The target was the major tail protein of Azeevirinae.

Target sequence: MTTSPRYTAAEAAYVNSRSGETTPVHWGVLDNETGLFAPFGSPSRDLAEYAAERIAANPNAGWTFVEPVDLVTEEPAAPRFEWTGADYLESGGYRSTGYGAVDHKLGRFFPFSDDPSDPDGSAFTADVAANPHKYAFATDYTITK

Starting antibody Fv, with heavy (HC) and light (LC) chains each numbered sequentially: VH: QVQLQESGPGLVKPSETLSLTCTVSGFSISDSLWHWVRQAPGKGLEWLGVIDHDGESNYNTPFTSRLTISVDTSKNQFSLKLSSVTAADTAVYYCARHKFLVIDHWGQGTLVTVSS VL: EIVLTQSPDFQSVTPKEKVTITCRASQSVYSGLHWYQQKPDQSPKLLIKHAGFLQSGIPSRFSGSGSGTDFTLTINSLEAEDAATYYCQQTLSYPFTFGQGTKLEIK

The structures and binding effects described here, however plausible, were computed rather than measured.

## Variant 1: LC Ser31

LC Ser31 to Gln lengthened a CDR-L1 residue that hydrogen-bonded to the backbone of target Lys134 and lay against target Tyr135. According to the prediction, this made the antibody far worse at holding the target than the starting design, the initial incumbent. No reliable binding pose emerged, but such a close approach between backbones probably left little room for glutamine.

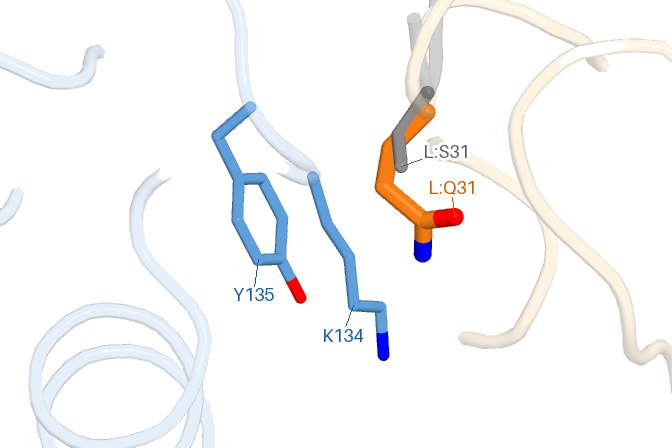
LC Ser31 to Gln beside target Lys134 and Tyr135, with the old side chain gray, the new one orange and target residues blue. These views use one predicted model apiece and draw its polar contacts as dashes; the text goes by what most predictions agree on, which may be fewer bonds.

## Variant 2: HC Asp52 and Leu101

HC Asp52 to Trp came with HC Leu101 to Tyr. The aspartate, in CDR-H2, touched target Tyr94, while the leucine, in CDR-H3, rested on target Glu90 and Pro111. Against the incumbent, predicted binding was weaker. The model could not place this variant with confidence, and either larger ring may have crowded the interface.

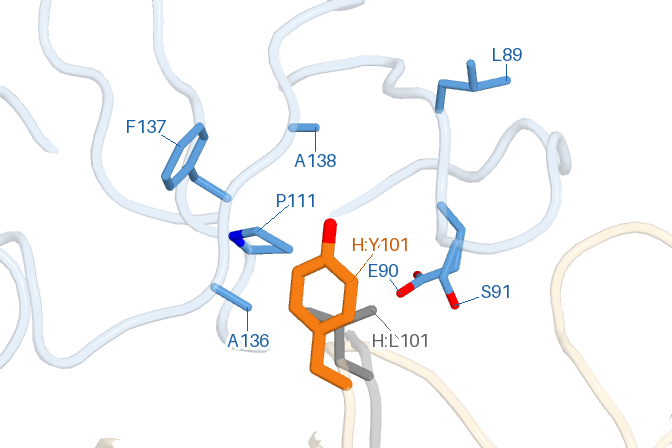
HC Leu101 to Tyr near target Glu90 and Pro111.

## Variant 3: HC Leu33

HC Leu33 to Tyr altered a CDR-H1 side chain that also leaned on target Tyr94. The model suggested that this left affinity much lower than before. The new contacts were uncertain, though leucine plausibly fitted a space that a longer, rigid phenol could not.

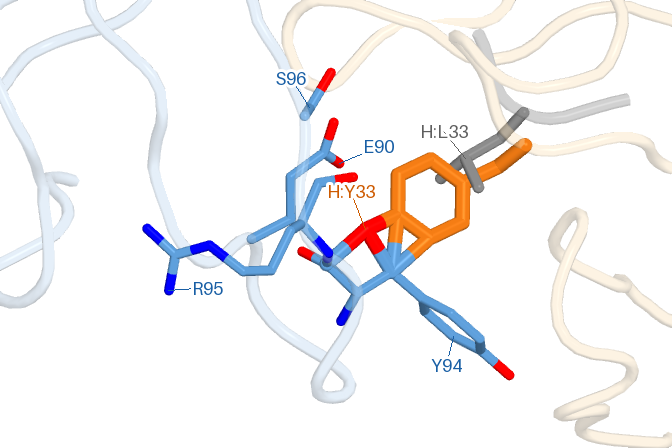
HC Leu33 to Tyr with target Glu90, Tyr94 and Ser96.

## Variant 4: LC Tyr30 and Tyr94

LC Tyr30 to Glu replaced a CDR-L1 ring lying against target Tyr135, and LC Tyr94 to Trp enlarged a CDR-L3 ring touching target Gly92 and Tyr94. With both substitutions, computed affinity fell sharply. Without a dependable pose, lost aromatic packing at the first site and excess bulk at the second both remained possible causes.

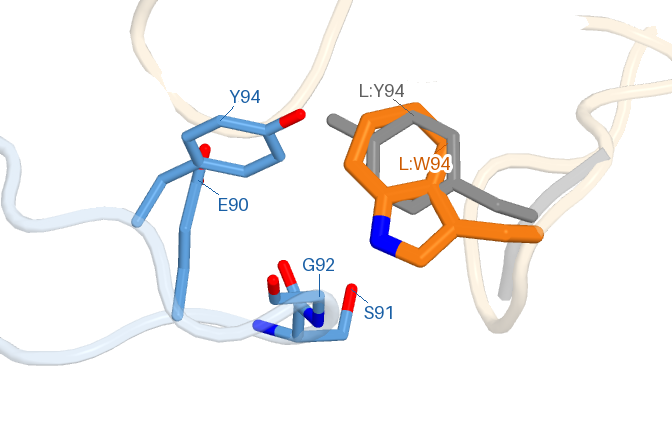
LC Tyr94 to Trp, overlaid on the incumbent's pose, near target Gly92 and Tyr94.

## Variant 5: LC Tyr94

LC Tyr94 to Phe removed only the hydroxyl from the ring beside target Gly92 and Tyr94. The prediction was a poorer hold on the target, with no settled binding geometry. The hydroxyl therefore seemed to matter, although no hydrogen bond to the target was there to explain why.

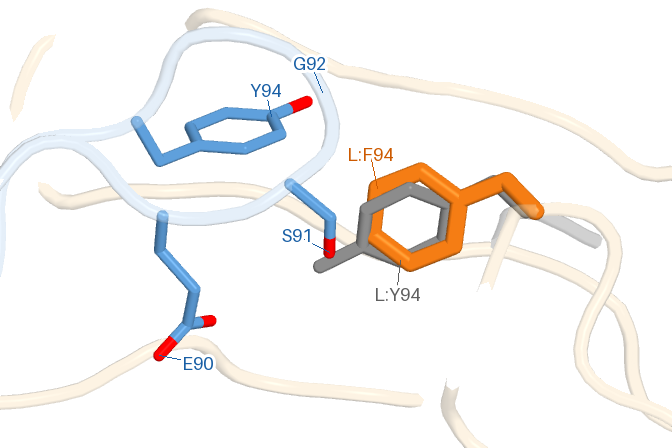
LC Tyr94 to Phe beside target Glu90, Ser91, Gly92 and Tyr94.

## Variant 6: Charges at LC 30 and 94

LC Tyr30 to Lys and LC Tyr94 to Glu put charges in place of the ring on target Tyr135 and the ring on target Gly92 and Tyr94. Relative to the incumbent, modelled binding was weaker. The pose was again uncertain, but flexible, charged side chains were probably poor replacements for flat packing surfaces.

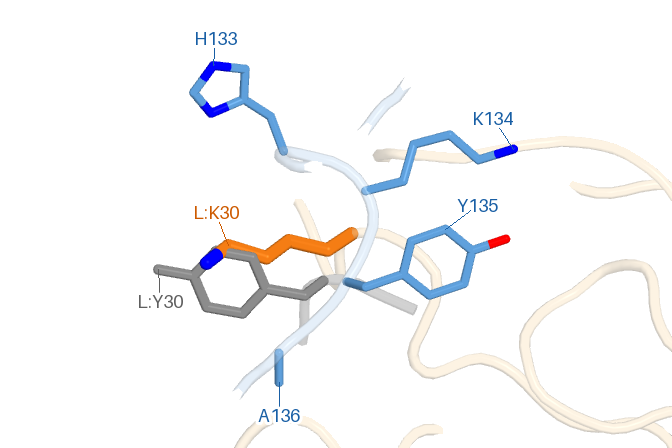
LC Tyr30 to Lys near target Lys134, Tyr135 and Ala136.

## Variant 7: HC Glu56 and Phe100

HC Glu56 to Asn changed a CDR-H2 residue that only grazed target Tyr94. Alongside it, HC Phe100 to His changed a CDR-H3 ring resting on target Gly98, Phe112, Ser113 and Asp114. The model put affinity far higher than before, and this variant became the incumbent.

HC Asn56 made a backbone hydrogen bond with target Tyr94, while HC His100 kept the packing and hydrogen-bonded to target Asp114. A polar ring plausibly suited that acidic neighbor, but either substitution could have contributed.

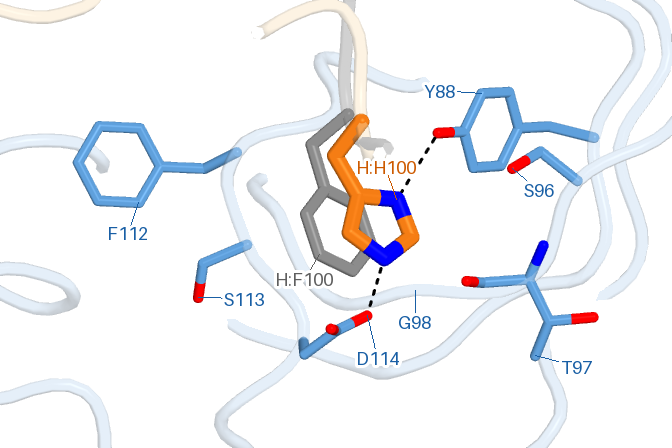
HC Phe100 to His among target Gly98, Phe112, Ser113 and Asp114.

## Variant 8: LC Phe53

LC Phe53 to Trp enlarged a CDR-L2 ring that contacted target Phe112, Asp120 and Phe124. With this substitution, predicted affinity rose, and the tryptophan was carried forward.

The indole kept those partners, also touched Ala123 and Asp127 on the target helix, and hydrogen-bonded to target Tyr135. Its broader face and ring NH likely explained the gain. Elsewhere, HC Asn58 gained a backbone hydrogen bond with target Tyr94, and HC His100 lost its bond to target Asp114.

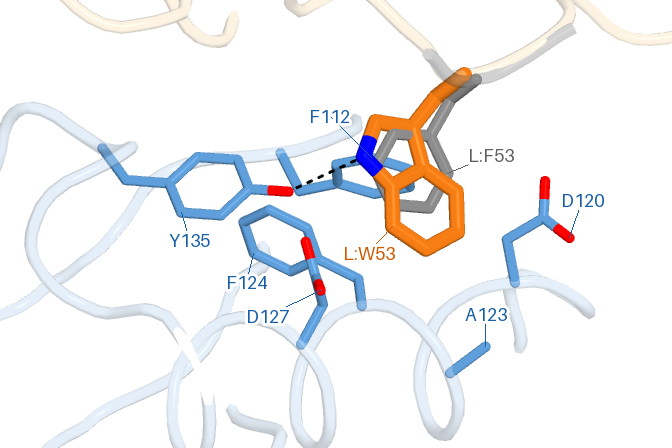
LC Phe53 to Trp against target Phe112, Ala123, Phe124, Asp127 and Tyr135.

## Variant 9: LC Trp53 and Leu92

LC Trp53 to Phe restored the smaller ring on the target helix, and LC Leu92 to Phe changed a CDR-L3 residue whose backbone hydrogen-bonded to target Ser91. According to the prediction, the pair left the antibody much worse at holding the target.

LC Phe53 gave up target Asp127 and Tyr135, while LC Phe92 touched target Ala136 but lost the bond to Ser91. Hydrogen bonds from CDR-H3 also shifted. The drop exceeded the earlier gain from tryptophan, hinting that both substitutions carried a cost.

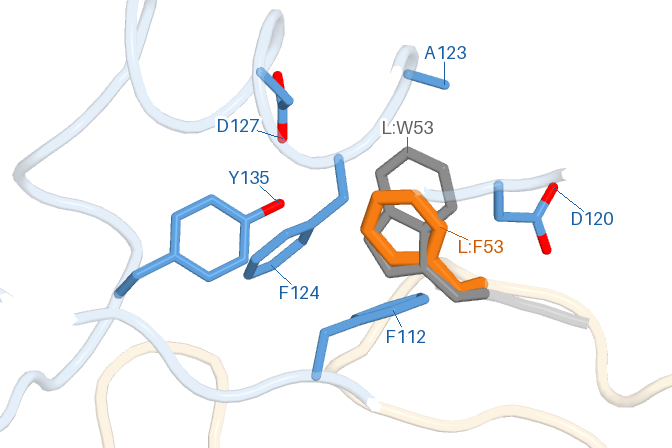
LC Trp53 to Phe with target Phe112, Phe124, Asp127 and Tyr135.

## Variant 10: HC His100

HC His100 to Phe returned the original ring to a site where histidine touched target Phe112, Ser113 and Asp114. Compared with the incumbent, binding was predicted to be weaker. Phenylalanine kept those contacts and added target Gly98, but hydrogen bonds from HC Lys99 to target Thr97 and from LC His50 to the backbone of target Phe112 disappeared. The larger, nonpolar ring may have disturbed its polar surroundings.

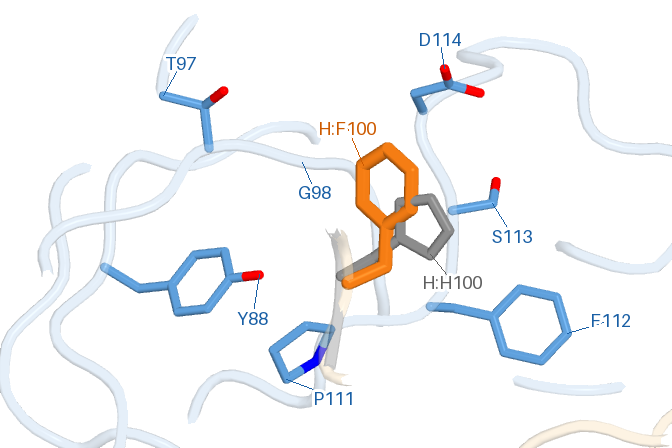
HC His100 to Phe near target Thr97, Gly98, Phe112 and Asp114.

## Variant 11: A charge at HC 33

HC Leu33 to Arg placed a long, basic side chain where leucine met target Tyr94. The model suggested a far lower affinity than before. Arginine still touched that tyrosine and formed a salt bridge with target Glu90. However, HC His98 lost its hydrogen bond to the same glutamate, and target Tyr94 lost both HC Val50 packing and the HC Asn58 backbone bond. The new ion pair apparently could not repay what it displaced.

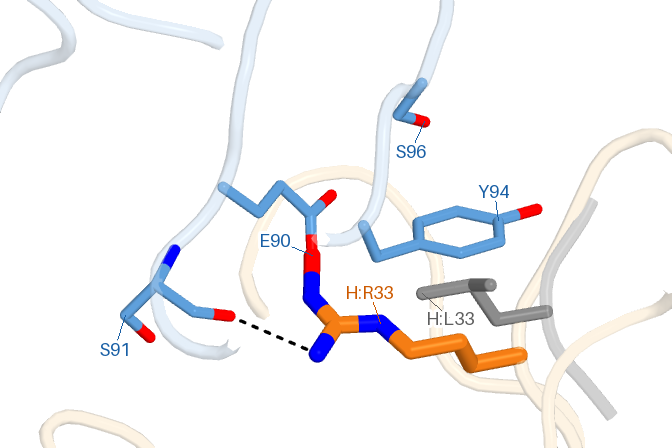
HC Leu33 to Arg beside target Glu90 and Tyr94.

## Variant 12: HC Asp52

HC Asp52 to Leu exchanged the carboxylate against target Tyr94 for a hydrophobic branch. With this change, expected affinity dropped steeply. Leucine preserved the contact, yet HC Asn58, HC Lys99 and LC His50 lost hydrogen bonds with target Tyr94, Thr97 and Phe112, respectively. Renewed bonding between HC His100 and target Asp114 did not compensate. The aspartate may have helped set the geometry of the surrounding loops.

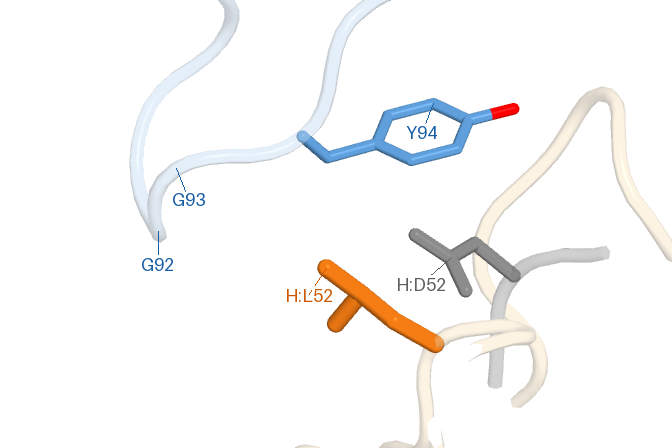
HC Asp52 to Leu next to target Gly92, Gly93 and Tyr94.

## Variant 13: A hydroxyl at HC 100

HC His100 to Thr removed the ring lying against target Phe112, Ser113 and Asp114. By the prediction, this made the antibody better at holding the target, and the variant became the incumbent.

Threonine nestled against target Gly98, Phe112 and Ser113 and hydrogen-bonded to the Phe112 backbone. A short side chain able to satisfy the strand's backbone seemed to suit this spot, even though HC Lys99 lost a salt bridge with target Asp114.

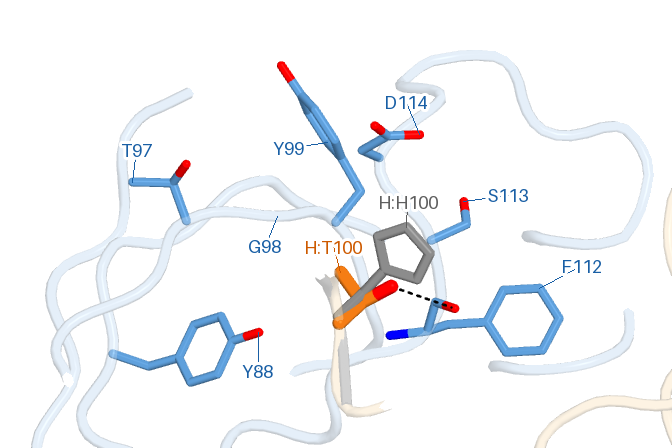
HC His100 to Thr among target Gly98, Phe112, Ser113 and Asp114.

## Variant 14: A shorter residue at LC 94

LC Tyr94 to Thr shortened the side chain covering target Ser91, Gly92 and Tyr94. Set against the incumbent, computed binding was far weaker. Threonine made no persistent contact with the target, presumably because it lacked the ring's reach.

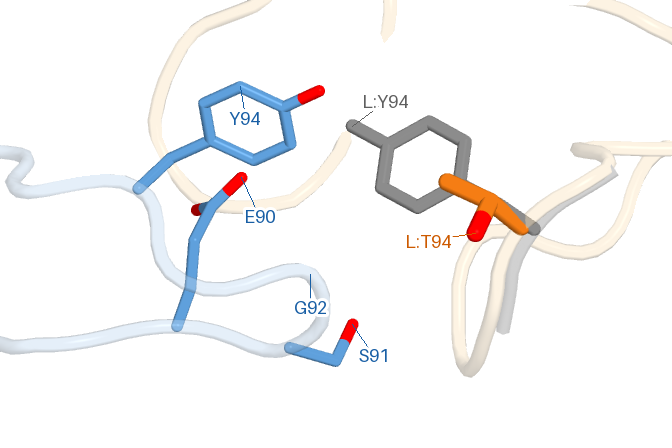
LC Tyr94 to Thr opposite target Ser91, Gly92 and Tyr94.

## Variant 15: LC Leu92 and Tyr94

LC Leu92 to Trp changed the residue whose backbone bonded to target Ser91, and LC Tyr94 to Gln replaced the ring over target Ser91, Gly92 and Tyr94. The model indicated that affinity ended up much lower than before.

LC Trp92 traded the hydrogen bond for contact with target Ala136, and LC Gln94 merely brushed target Tyr94. HC Thr100 picked up target Pro111, but LC Tyr30 came away from target Lys134, Tyr135 and Ala136. The indole may have displaced it, although the two substitutions could not be disentangled.

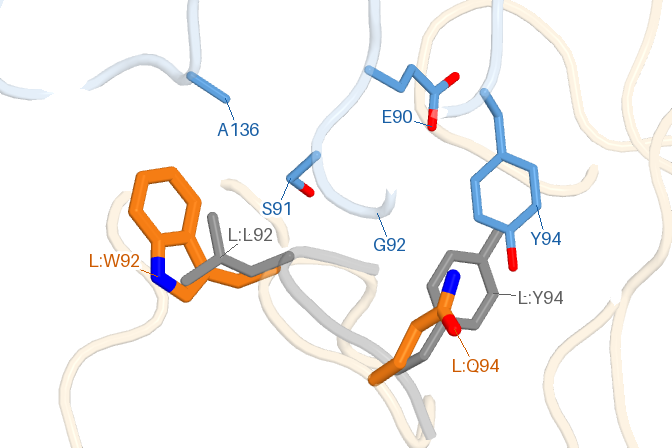
LC Leu92 to Trp and LC Tyr94 to Gln with target Ser91, Gly92, Tyr94 and Ala136.

## The overall best design

Variant 13 ranked highest, with predicted binding far stronger than that of the start. It carried HC Glu56 to Asn, HC Phe100 to Thr and LC Phe53 to Trp.

Final sequence: VH: QVQLQESGPGLVKPSETLSLTCTVSGFSISDSLWHWVRQAPGKGLEWLGVIDHDGNSNYNTPFTSRLTISVDTSKNQFSLKLSSVTAADTAVYYCARHKTLVIDHWGQGTLVTVSS VL: EIVLTQSPDFQSVTPKEKVTITCRASQSVYSGLHWYQQKPDQSPKLLIKHAGWLQSGIPSRFSGSGSGTDFTLTINSLEAEDAATYYCQQTLSYPFTFGQGTKLEIK

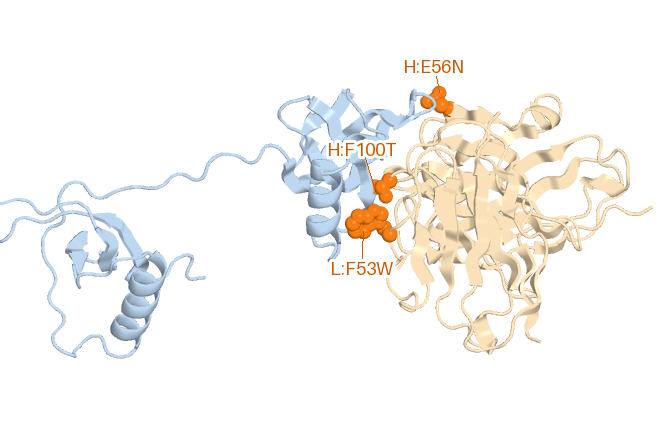
The whole final complex, with the target pale blue, the antibody pale orange and side chains that differ from the start as orange spheres.

The predictions favored a broad aromatic with a hydrogen-bond donor at LC 53, spanning target Phe112 and the nearby helix. At HC 100 they favored a small polar residue, with threonine ahead of histidine and histidine ahead of phenylalanine. Around target Tyr94, they preferred leucine at HC 33, aspartate at HC 52 and an intact tyrosine at LC 94. Compact serine was preferred at LC 31, close to the backbone of target Lys134.

HC Asn56, HC Leu101, LC Tyr30 and LC Leu92 also belonged to the best design, but those positions were only changed in pairs. The untested HC Arg97, His98 and Lys99 supplied polar links to target Asp114, Glu90 and Thr97, respectively.

The predictions argued against longer side chains at HC 33 and LC 31, hydrophobic replacements at HC 52, loss of the LC 94 tyrosine and, less certainly, aromatics at LC 92. Even a new salt bridge was disfavored when it came at the expense of established packing and hydrogen bonds.